The target was a DUF2141 domain-containing protein from Oscillatoriales, and the sequence used may represent one domain of it.

Target sequence: MKTPGKIFLAIASIFSSLTLIQTVRAVPASQLNLEIEGITNPRGNICFTIFSRSDGFPRDGTKALKAECSPIENLPVTLSIDGLNAGNYAVAVFHDENADGQLNTNAVGIPQEGFGFSNNPPILTGAPKFSEATFFVAGQTTTVRITMKYLLRI

The binding site lay on the target's loops, facing a helical minibinder of 80 residues.

Starting design: SLYKEAKAFLFEEKEKLEQVPDDDENENDDIFAIALYSFTMKKIDAGLFEDEEEKQEIRELAMEFLDKYERRQAVKAANQ

In silico complex, binder last:
């Protein structure tokens, strides 16, 4: 009389292969178009600085995402900035009439050349805060109009 | 020196602005007056004039632009 012995091997399948692979998808870059109005003459360059943070805004170009000067070829001036992530930005622009790459000021700090900021904030108490010049960039293209001011035109 | 340059500039602009009647309707003169005051006061607050007598002189010059601006605004309000 044969008794069949059965050995049950309980194989505990350990599922340790839960690899959470998240593919990081690049967010499509946005283009910012700056339309600069109120430039009084075609001499020299138009210079801009673009900031994503308040640190250094508006004068410290070393804290900017980008700082660039371009010769004025046509009026009105249109400038394009590519490769921006969606988010909040502020732009400062000045008319560098003598092409020295700087916004020249007099002894009391009044700009001697044309300048402007995104969102066209009040400037009579001095340079605006970052929050006053902020605008939102999203989608494929964002267009911002900046009106130049010339405080010392007399 | 920053003091000498600021004093000379503000004094010259004060003399020009004194020639402008308070009832003149040129908005650029209002913008210029308040800018002279505001930018000068920022220089003072930043500590760029270390001598207290010099600082007070610059402040007094700057105040004349605010006073002019305020008189011109009062005239505009009366004419509205």
């Amino acid at each position: 009389m044969k008794t069949p012995g059965k050995i049950f091997l309980a194989i505990a399948s350990i599922f340790s292969s839960l690899t959470l692979i998240q593919t990081v998808r690049a967010v499509p870059a946005s283009q910012l178009n700056l339309e600069i109005e109120g430039i009084t003459n075609p001499r020299g360059n138009i210079c801009f600085t673009i900031f994503s943070r308040s640190d250094g805004f508006p004068r410290d170009g070393t804290k900017a995402l980008k700082a660039e000067c371009s010769p004025i070829e046509n009026l009105p001036v249109t400038l394009s900035i590519d490769g921006l992530n969606a988010g909040n930005y502020a732009v400062a622009v000045f008319h560098d009439e003598n092409a020295d790459g700087q916004l020249n000021t007099n002894a009391v700090g009044i700009p001697q050349e044309g300048f402007g900021f995104s969102n066209n904030p009040p400037i009579l108490t001095g340079a605006p805060k970052f929050s006053e010049a902020t605008f939102f960039v999203a989608g494929q293209t964002t267009t911002v109009r900046i009106t130049m001011k010339y405080l010392l035109r007399i | 020196s920053l003091y000498k340059e600021a004093k000379a500039f503000l004094f010259e602009e004060k003399e020009k602005l004194e020639q402008v009647p308070d009832d003149d309707e040129n908005e650029n003169d209002d913008i210029f007056a308040i800018a002279l005051y505001s930018f000068t006061m920022k220089k003072i607050d930043a500590g760029l004039f270390e001598d207290e007598e010099e600082k007070q002189e610059i402040r007094e010059l700057a105040m004349e632009f605010l006073d002019k601006y305020e008189r011109r605004q009062a005239v505009k309000a009366a004419n509205q």

The site centered on three largely nonpolar stretches of the target: N106 to I110, I123 to G126, and K149 to I154. Throughout, residues numbered above 100 belong to the target and all others to the binder. The structures and effects on binding described here all came from a predictive model, not from laboratory measurement. Each variant was built on, and compared with, the best design so far, called the incumbent.

## Variant 1: position 6

When A to M at position 6 was put into the binder, predicted affinity fell. A6, on the first helix, had only grazed target A107 and V108, and with methionine the binder could not be placed reliably. A long side chain may have been too much for the space beside this loop. The starting design remained the incumbent.

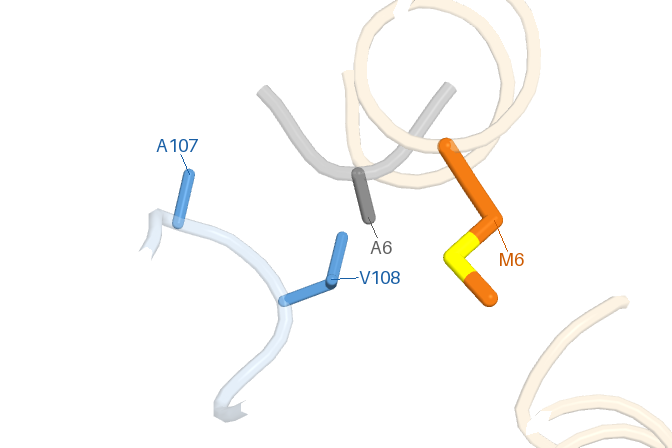
A to M at position 6 near target A107 and V108, with the old side chain gray, the new one orange and target residues blue. Each close-up shows one of several predicted models, with close polar atoms joined by dashes; some don't hold up in repeat predictions, and the text doesn't count them.

## Variant 2: position 39

Given F to M at position 39, the model expected diminished binding. F39, on the second helix, had rested against target G109, I110, P111, G126 and L151, bridging the loops of the site. The variant yielded no dependable complex, suggesting that a flexible chain could not replace a broad, rigid ring. F39 was kept.

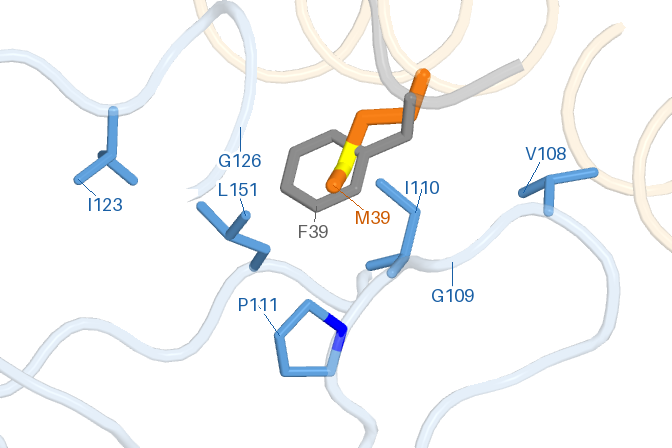
F to M at position 39, among target residues including G109, I110, P111, G126 and L151.

## Variant 3: position 39

Against the incumbent, F to L at position 39 likely lost on predicted binding. Again the model settled on no clear arrangement of the two proteins. Leucine is nonpolar but shorter and branched, and probably suited the surface around target G109 and G126 less well than a flat ring. The substitution was dropped.

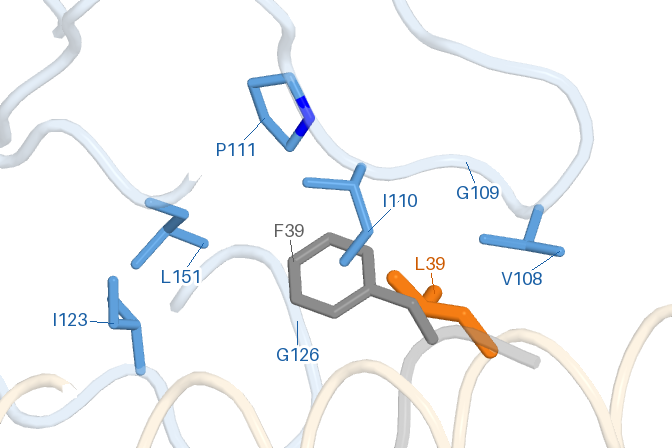
F to L at position 39, among target residues including G109, I110, P111, G126 and L151.

## Variant 4: positions 34 and 35

Here is what I to Y at position 34 and A to Q at position 35 did together: they raised predicted affinity greatly. On the second helix, Y34 lay against target L124, as I34 had. A35 had scarcely reached I110, L124 and L151, whereas Q35 formed a hydrogen bond to the backbone of I123. Loops often leave backbone groups free for an amide side chain to pair with.

Meanwhile, S38 lost its hydrogen bond to the L124 backbone and its contact with T125, and F39 parted from P111. This comparison could not divide the credit between the substitutions, and both entered the new incumbent.

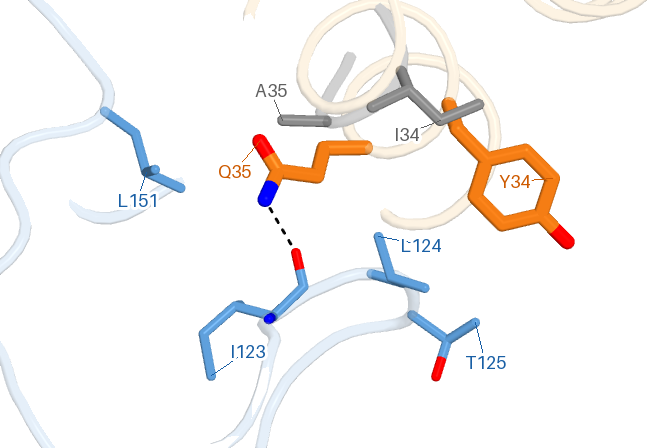
I to Y at position 34 and A to Q at position 35, with target I123, L124, T125 and L151.

## Variant 5: position 9

According to the prediction, the variant with F to T at position 9 bound better than the incumbent. F9, on the first helix, had contacted target N106 and V108. Threonine kept only N106, while binder D29 gained a contact with R153. A small, partly polar residue may have suited the neighboring asparagine or let the binder settle differently. T9 was carried forward.

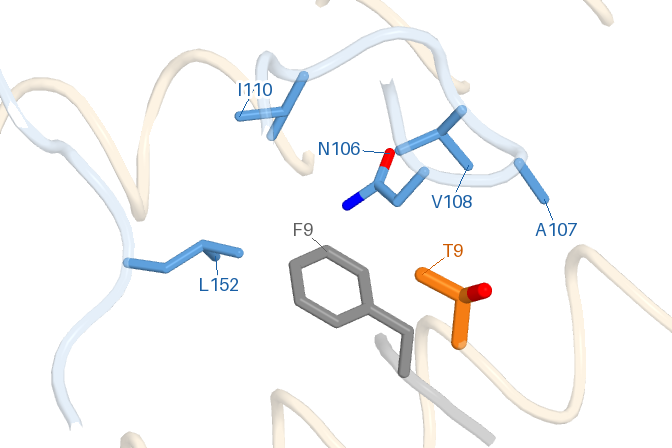
F to T at position 9, with target N106, A107, V108, I110 and L152.

## Variant 6: position 43

When K to M at position 43 was introduced, predicted affinity fell sharply. Both side chains leaned on target V108 from the second helix. T9 gained contacts with A107 and V108, and Y34 with T125, but F32 lost L151 and Q35 lost I110. These mixed changes did not readily explain so large a decline. K43 stayed.

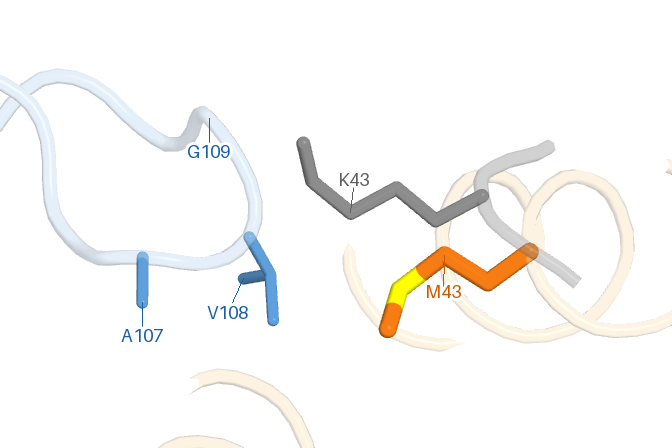
K to M at position 43, with target A107, V108 and G109.

## Variant 7: position 28

Given N to F at position 28, the model expected greatly diminished binding. N28, early in the second helix, had hydrogen-bonded to the backbone of target Y150 and nestled against L151. The variant had no trustworthy bound structure. A phenyl ring cannot make that hydrogen bond, and its bulk may also have interfered. N28 was retained.

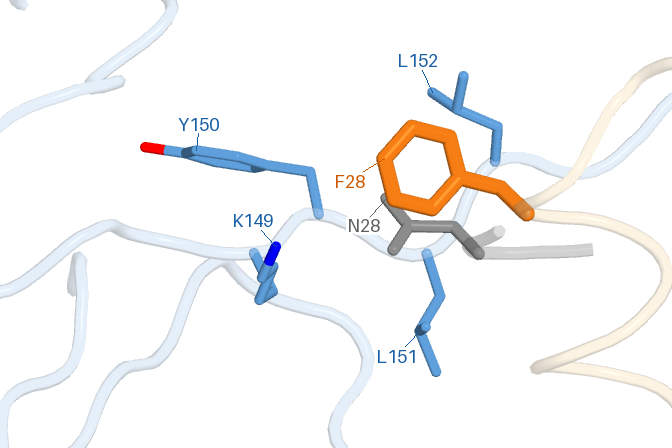
N to F at position 28, with target K149, Y150, L151 and L152.

## Variant 8: position 5

Against the incumbent, E to Q at position 5 likely tied on predicted binding. Either residue merely brushed target A107 from the first helix, so the charge at this peripheral position appeared to matter little. The incumbent kept E5.

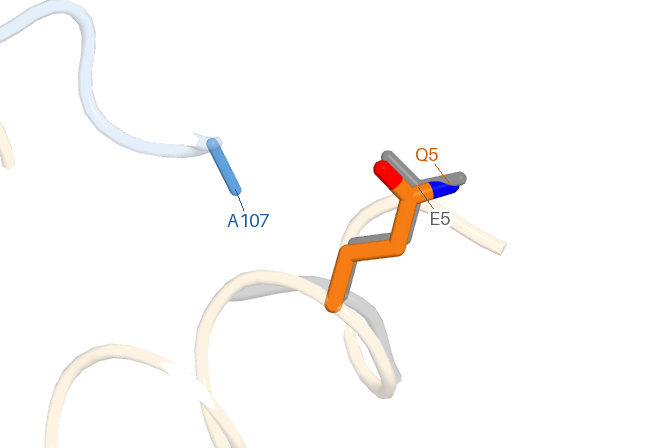
E to Q at position 5, beside target A107.

## Variant 9: position 34

Here is what Y to I at position 34 did: it lowered predicted affinity steeply. Isoleucine still met target L124, but N28 lost its contact with L151, D29 with R153, and I31 with L124. Because Q35 remained, this reversal isolated the value of tyrosine in that background. Its larger ring may have seated the helix in a way that supported the other contacts. Y34 stayed.

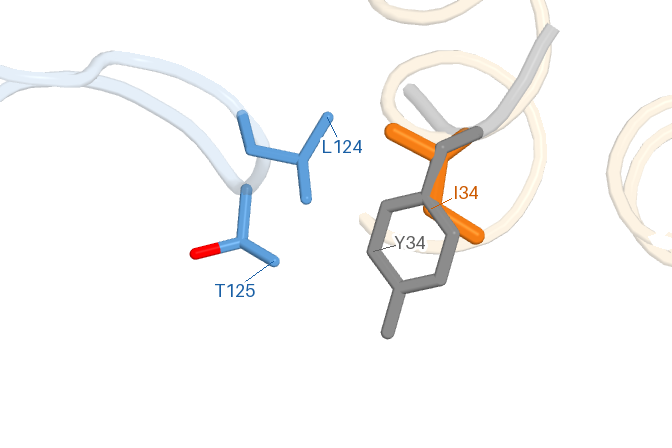
Y to I at position 34, with target L124 and T125.

## Variant 10: position 39

According to the prediction, F to L at position 39, now made alongside T9, Y34 and Q35, gave weaker binding than the incumbent. Phenylalanine had pressed against target G109, I110 and G126, which leucine only skimmed. A new contact between Y34 and T125 apparently did not compensate for the shorter reach, and F39 was kept.

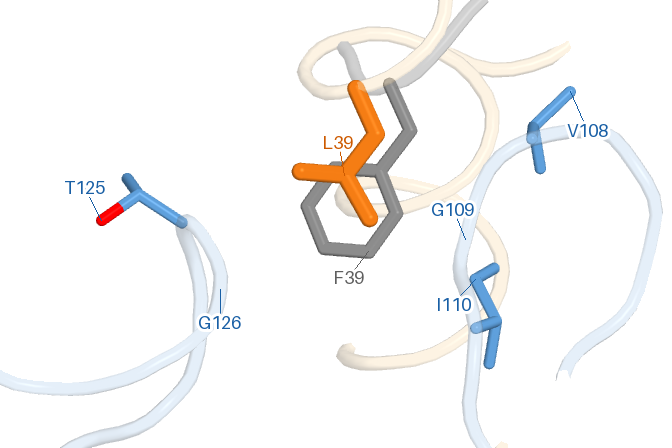
F to L at position 39, with target V108, G109, I110, T125 and G126.

## Variant 11: positions 6 and 13

When A to G at position 6 and E to H at position 13 were put into the first helix, predicted affinity fell a long way. A6 had made only glancing contact with target A107 and V108, as had E13 with L152, and the variant could not be positioned with confidence. Glycine tends to destabilize helices and histidine removed a negative charge, but neither could be blamed separately. Both were discarded.

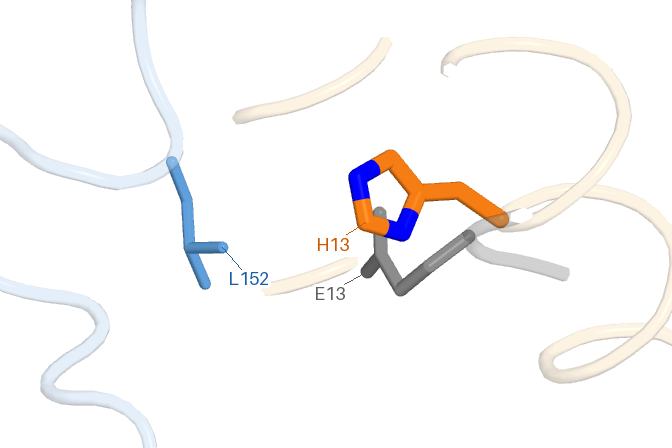
E to H at position 13, beside target L152.

## Variant 12: position 6

Given A to V at position 6, the model expected improved binding. Valine made a firm contact with target A107, which alanine had hardly reached, and T9 gained one with V108. Taken with the earlier methionine result, this suggested room for a modest increase in nonpolar bulk but not for a long chain. V6 joined the incumbent.

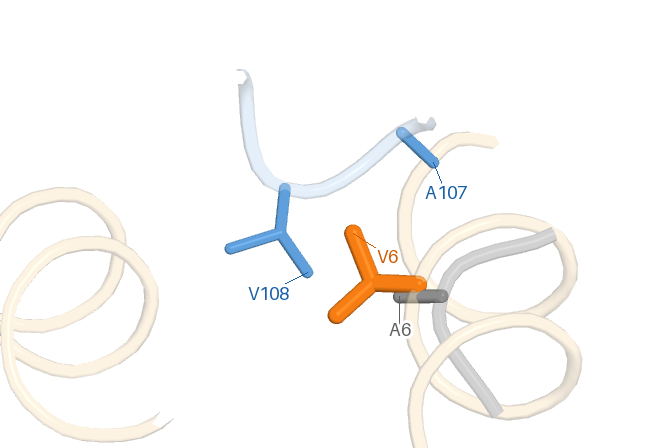
A to V at position 6, with target A107 and V108.

## Variant 13: position 35

Against the incumbent, Q to K at position 35 likely lost heavily on predicted binding. Lysine preserved the contact with target I110 and the hydrogen bond to the I123 backbone, adding a contact with L151 and a bond to the L124 backbone. However, F39 parted from G126, and K42 lost its hydrogen bond to the T125 backbone. Burying a charge among nonpolar residues may have cost more than the added contacts returned. Q35 was retained.

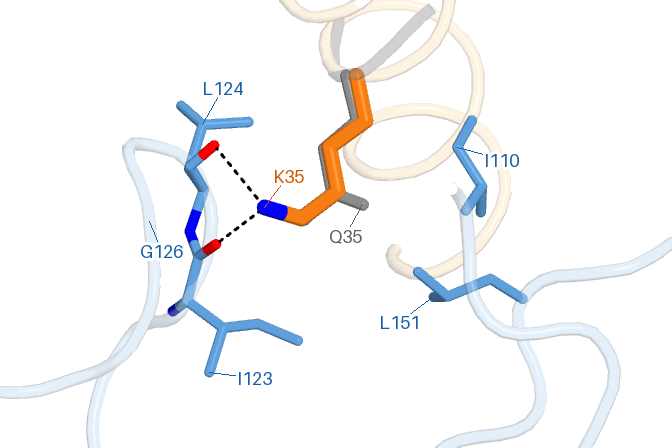
Q to K at position 35, with target I110, I123, L124, G126 and L151.

## Variant 14: position 10

Here is what L to I at position 10 did: it lowered predicted affinity. Both isomers touched target V108 from the first helix. Although T9 gained A107, I31 lost L124, Q35 lost I110, and K42 lost its bond to T125. Branching closer to the backbone may have shifted how the binder sat across the site. L10 stayed.

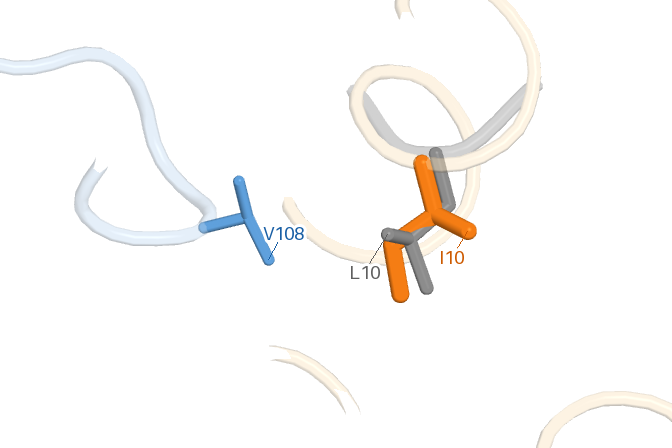
L to I at position 10, beside target V108.

## Variant 15: position 31

According to the prediction, the variant with I to D at position 31 bound worse than the incumbent. I31, on the second helix, had fitted against target I123, L124 and L151. Aspartate kept only I123 of these and formed a salt bridge with K149, while the bond from K42 to T125 disappeared. The charge pair apparently did not repay the lost hydrophobic packing, so I31 was kept.

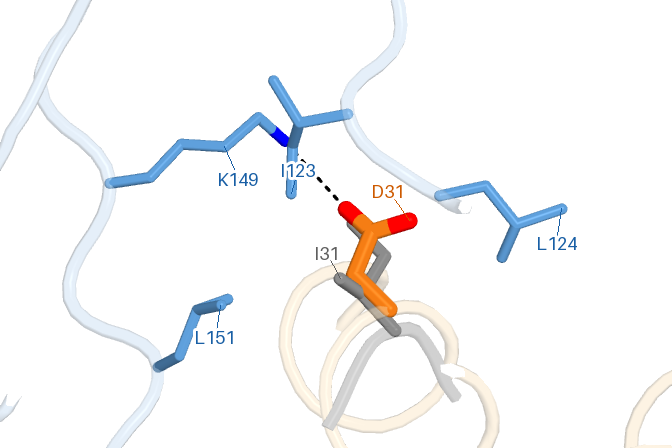
I to D at position 31, with target I123, L124, K149 and L151.

## Variant 16: position 32

When F to L at position 32 was put into the second helix, predicted affinity rose. Leucine held on to target I110 and L152 but gave up L151. Elsewhere, K16 reached R153 and I31 reached K149, while Q35 lost I110 and K42 lost its bond to T125, which was evidently dispensable here. The smaller side chain may have allowed a better fit against the end of the target chain. L32 was carried forward.

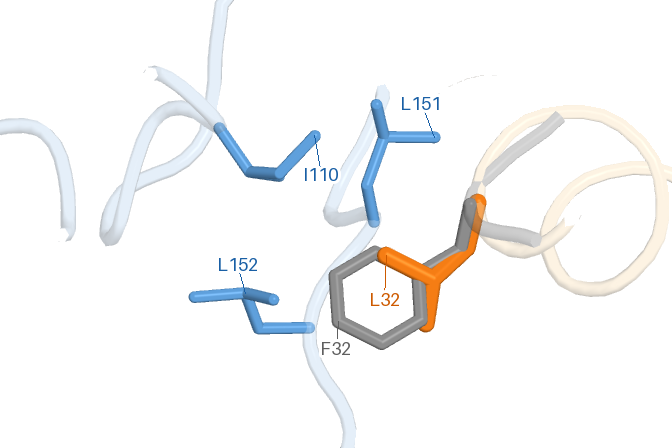
F to L at position 32, with target I110, L151 and L152.

## Variant 17: positions 39 and 43

Given F to H at position 39 and K to W at position 43, the model expected diminished binding. F39 had covered target V108, G109, I110 and G126, of which the smaller, more polar histidine kept only I110. W43 added A107 to the existing V108 contact, and N28 lost its hydrogen bond to Y150. Other replacements at both positions had already fared poorly, so either substitution could have been responsible. Neither was kept.

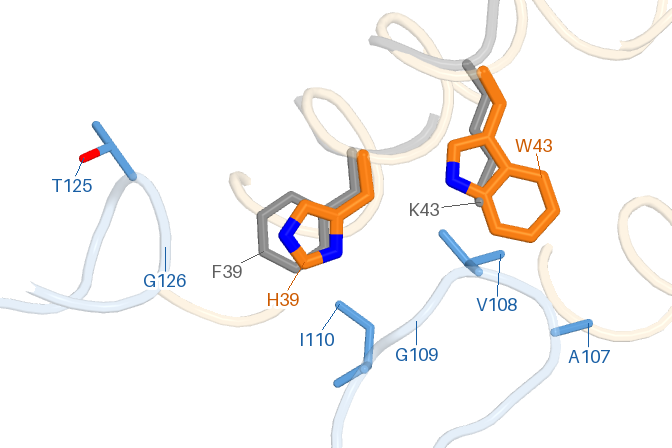
F to H at position 39 and K to W at position 43, with target A107 to I110, T125 and G126.

## Variant 18: position 36

Against the incumbent, L to M at position 36 likely tied on predicted binding. Both residues sat against target V108 and I110 from the second helix, and Q35 regained I110. The position seemed to accept either nonpolar chain of similar size, and L36 remained.

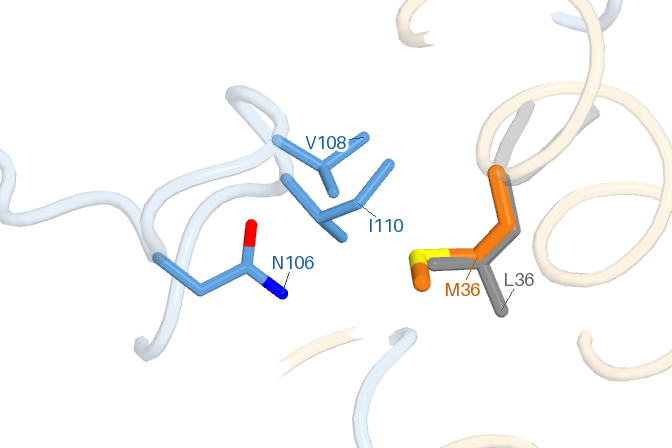
L to M at position 36, with target N106, V108 and I110.

## The final design and the target's preferences

The best design overall was variant 16, which was predicted to bind far better than the start. It carried V6, T9, L32, Y34 and Q35 in place of the original residues.

Final design: SLYKEVKATLFEEKEKLEQVPDDDENENDDILAYQLYSFTMKKIDAGLFEDEEEKQEIRELAMEFLDKYERRQAVKAANQ

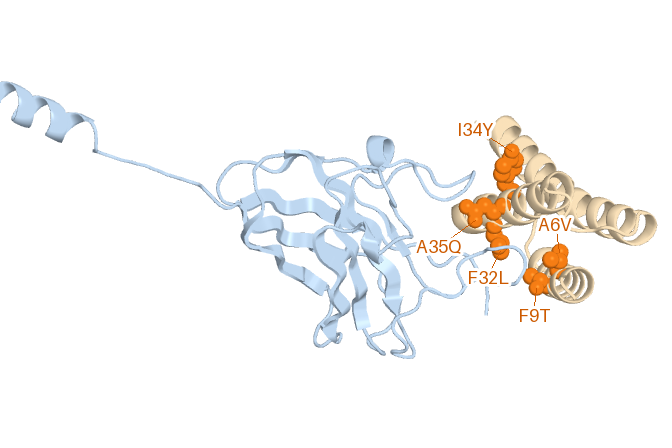
The whole final complex, with the target pale blue, the binder pale orange and side chains that differ from the start as orange spheres.

The predictions favored a mostly nonpolar second helix laid across the target's loops. It carried aromatic rings at two positions, F39 over target V108 to I110 and G126, and Y34 against L124, which Y69 of the third helix also touched. Aliphatic residues lay alongside: I31 against I123, L124 and L151, L32 against I110 and L152, and leucine or methionine at position 36 against V108 and I110. Neutral amides, N28 and Q35, paired with the backbone of Y150 and I123.

Around target N106 to V108, the predictions favored compact V6 and T9, together with L10 and K43. At the other edge, target R153 received a backbone hydrogen bond from K16, a contact from V20 and a salt bridge from D29, although none of those binder positions was varied.

The predictions argued against replacing the rings at positions 34 and 39, placing a charge at 31 or 35, or putting phenylalanine at 9, 28 or 32. They also disfavored methionine at 6 or 43 and isoleucine at 10. Matching the size and polarity of each side chain to its patch of loop appeared to matter more than adding bulk or contacts.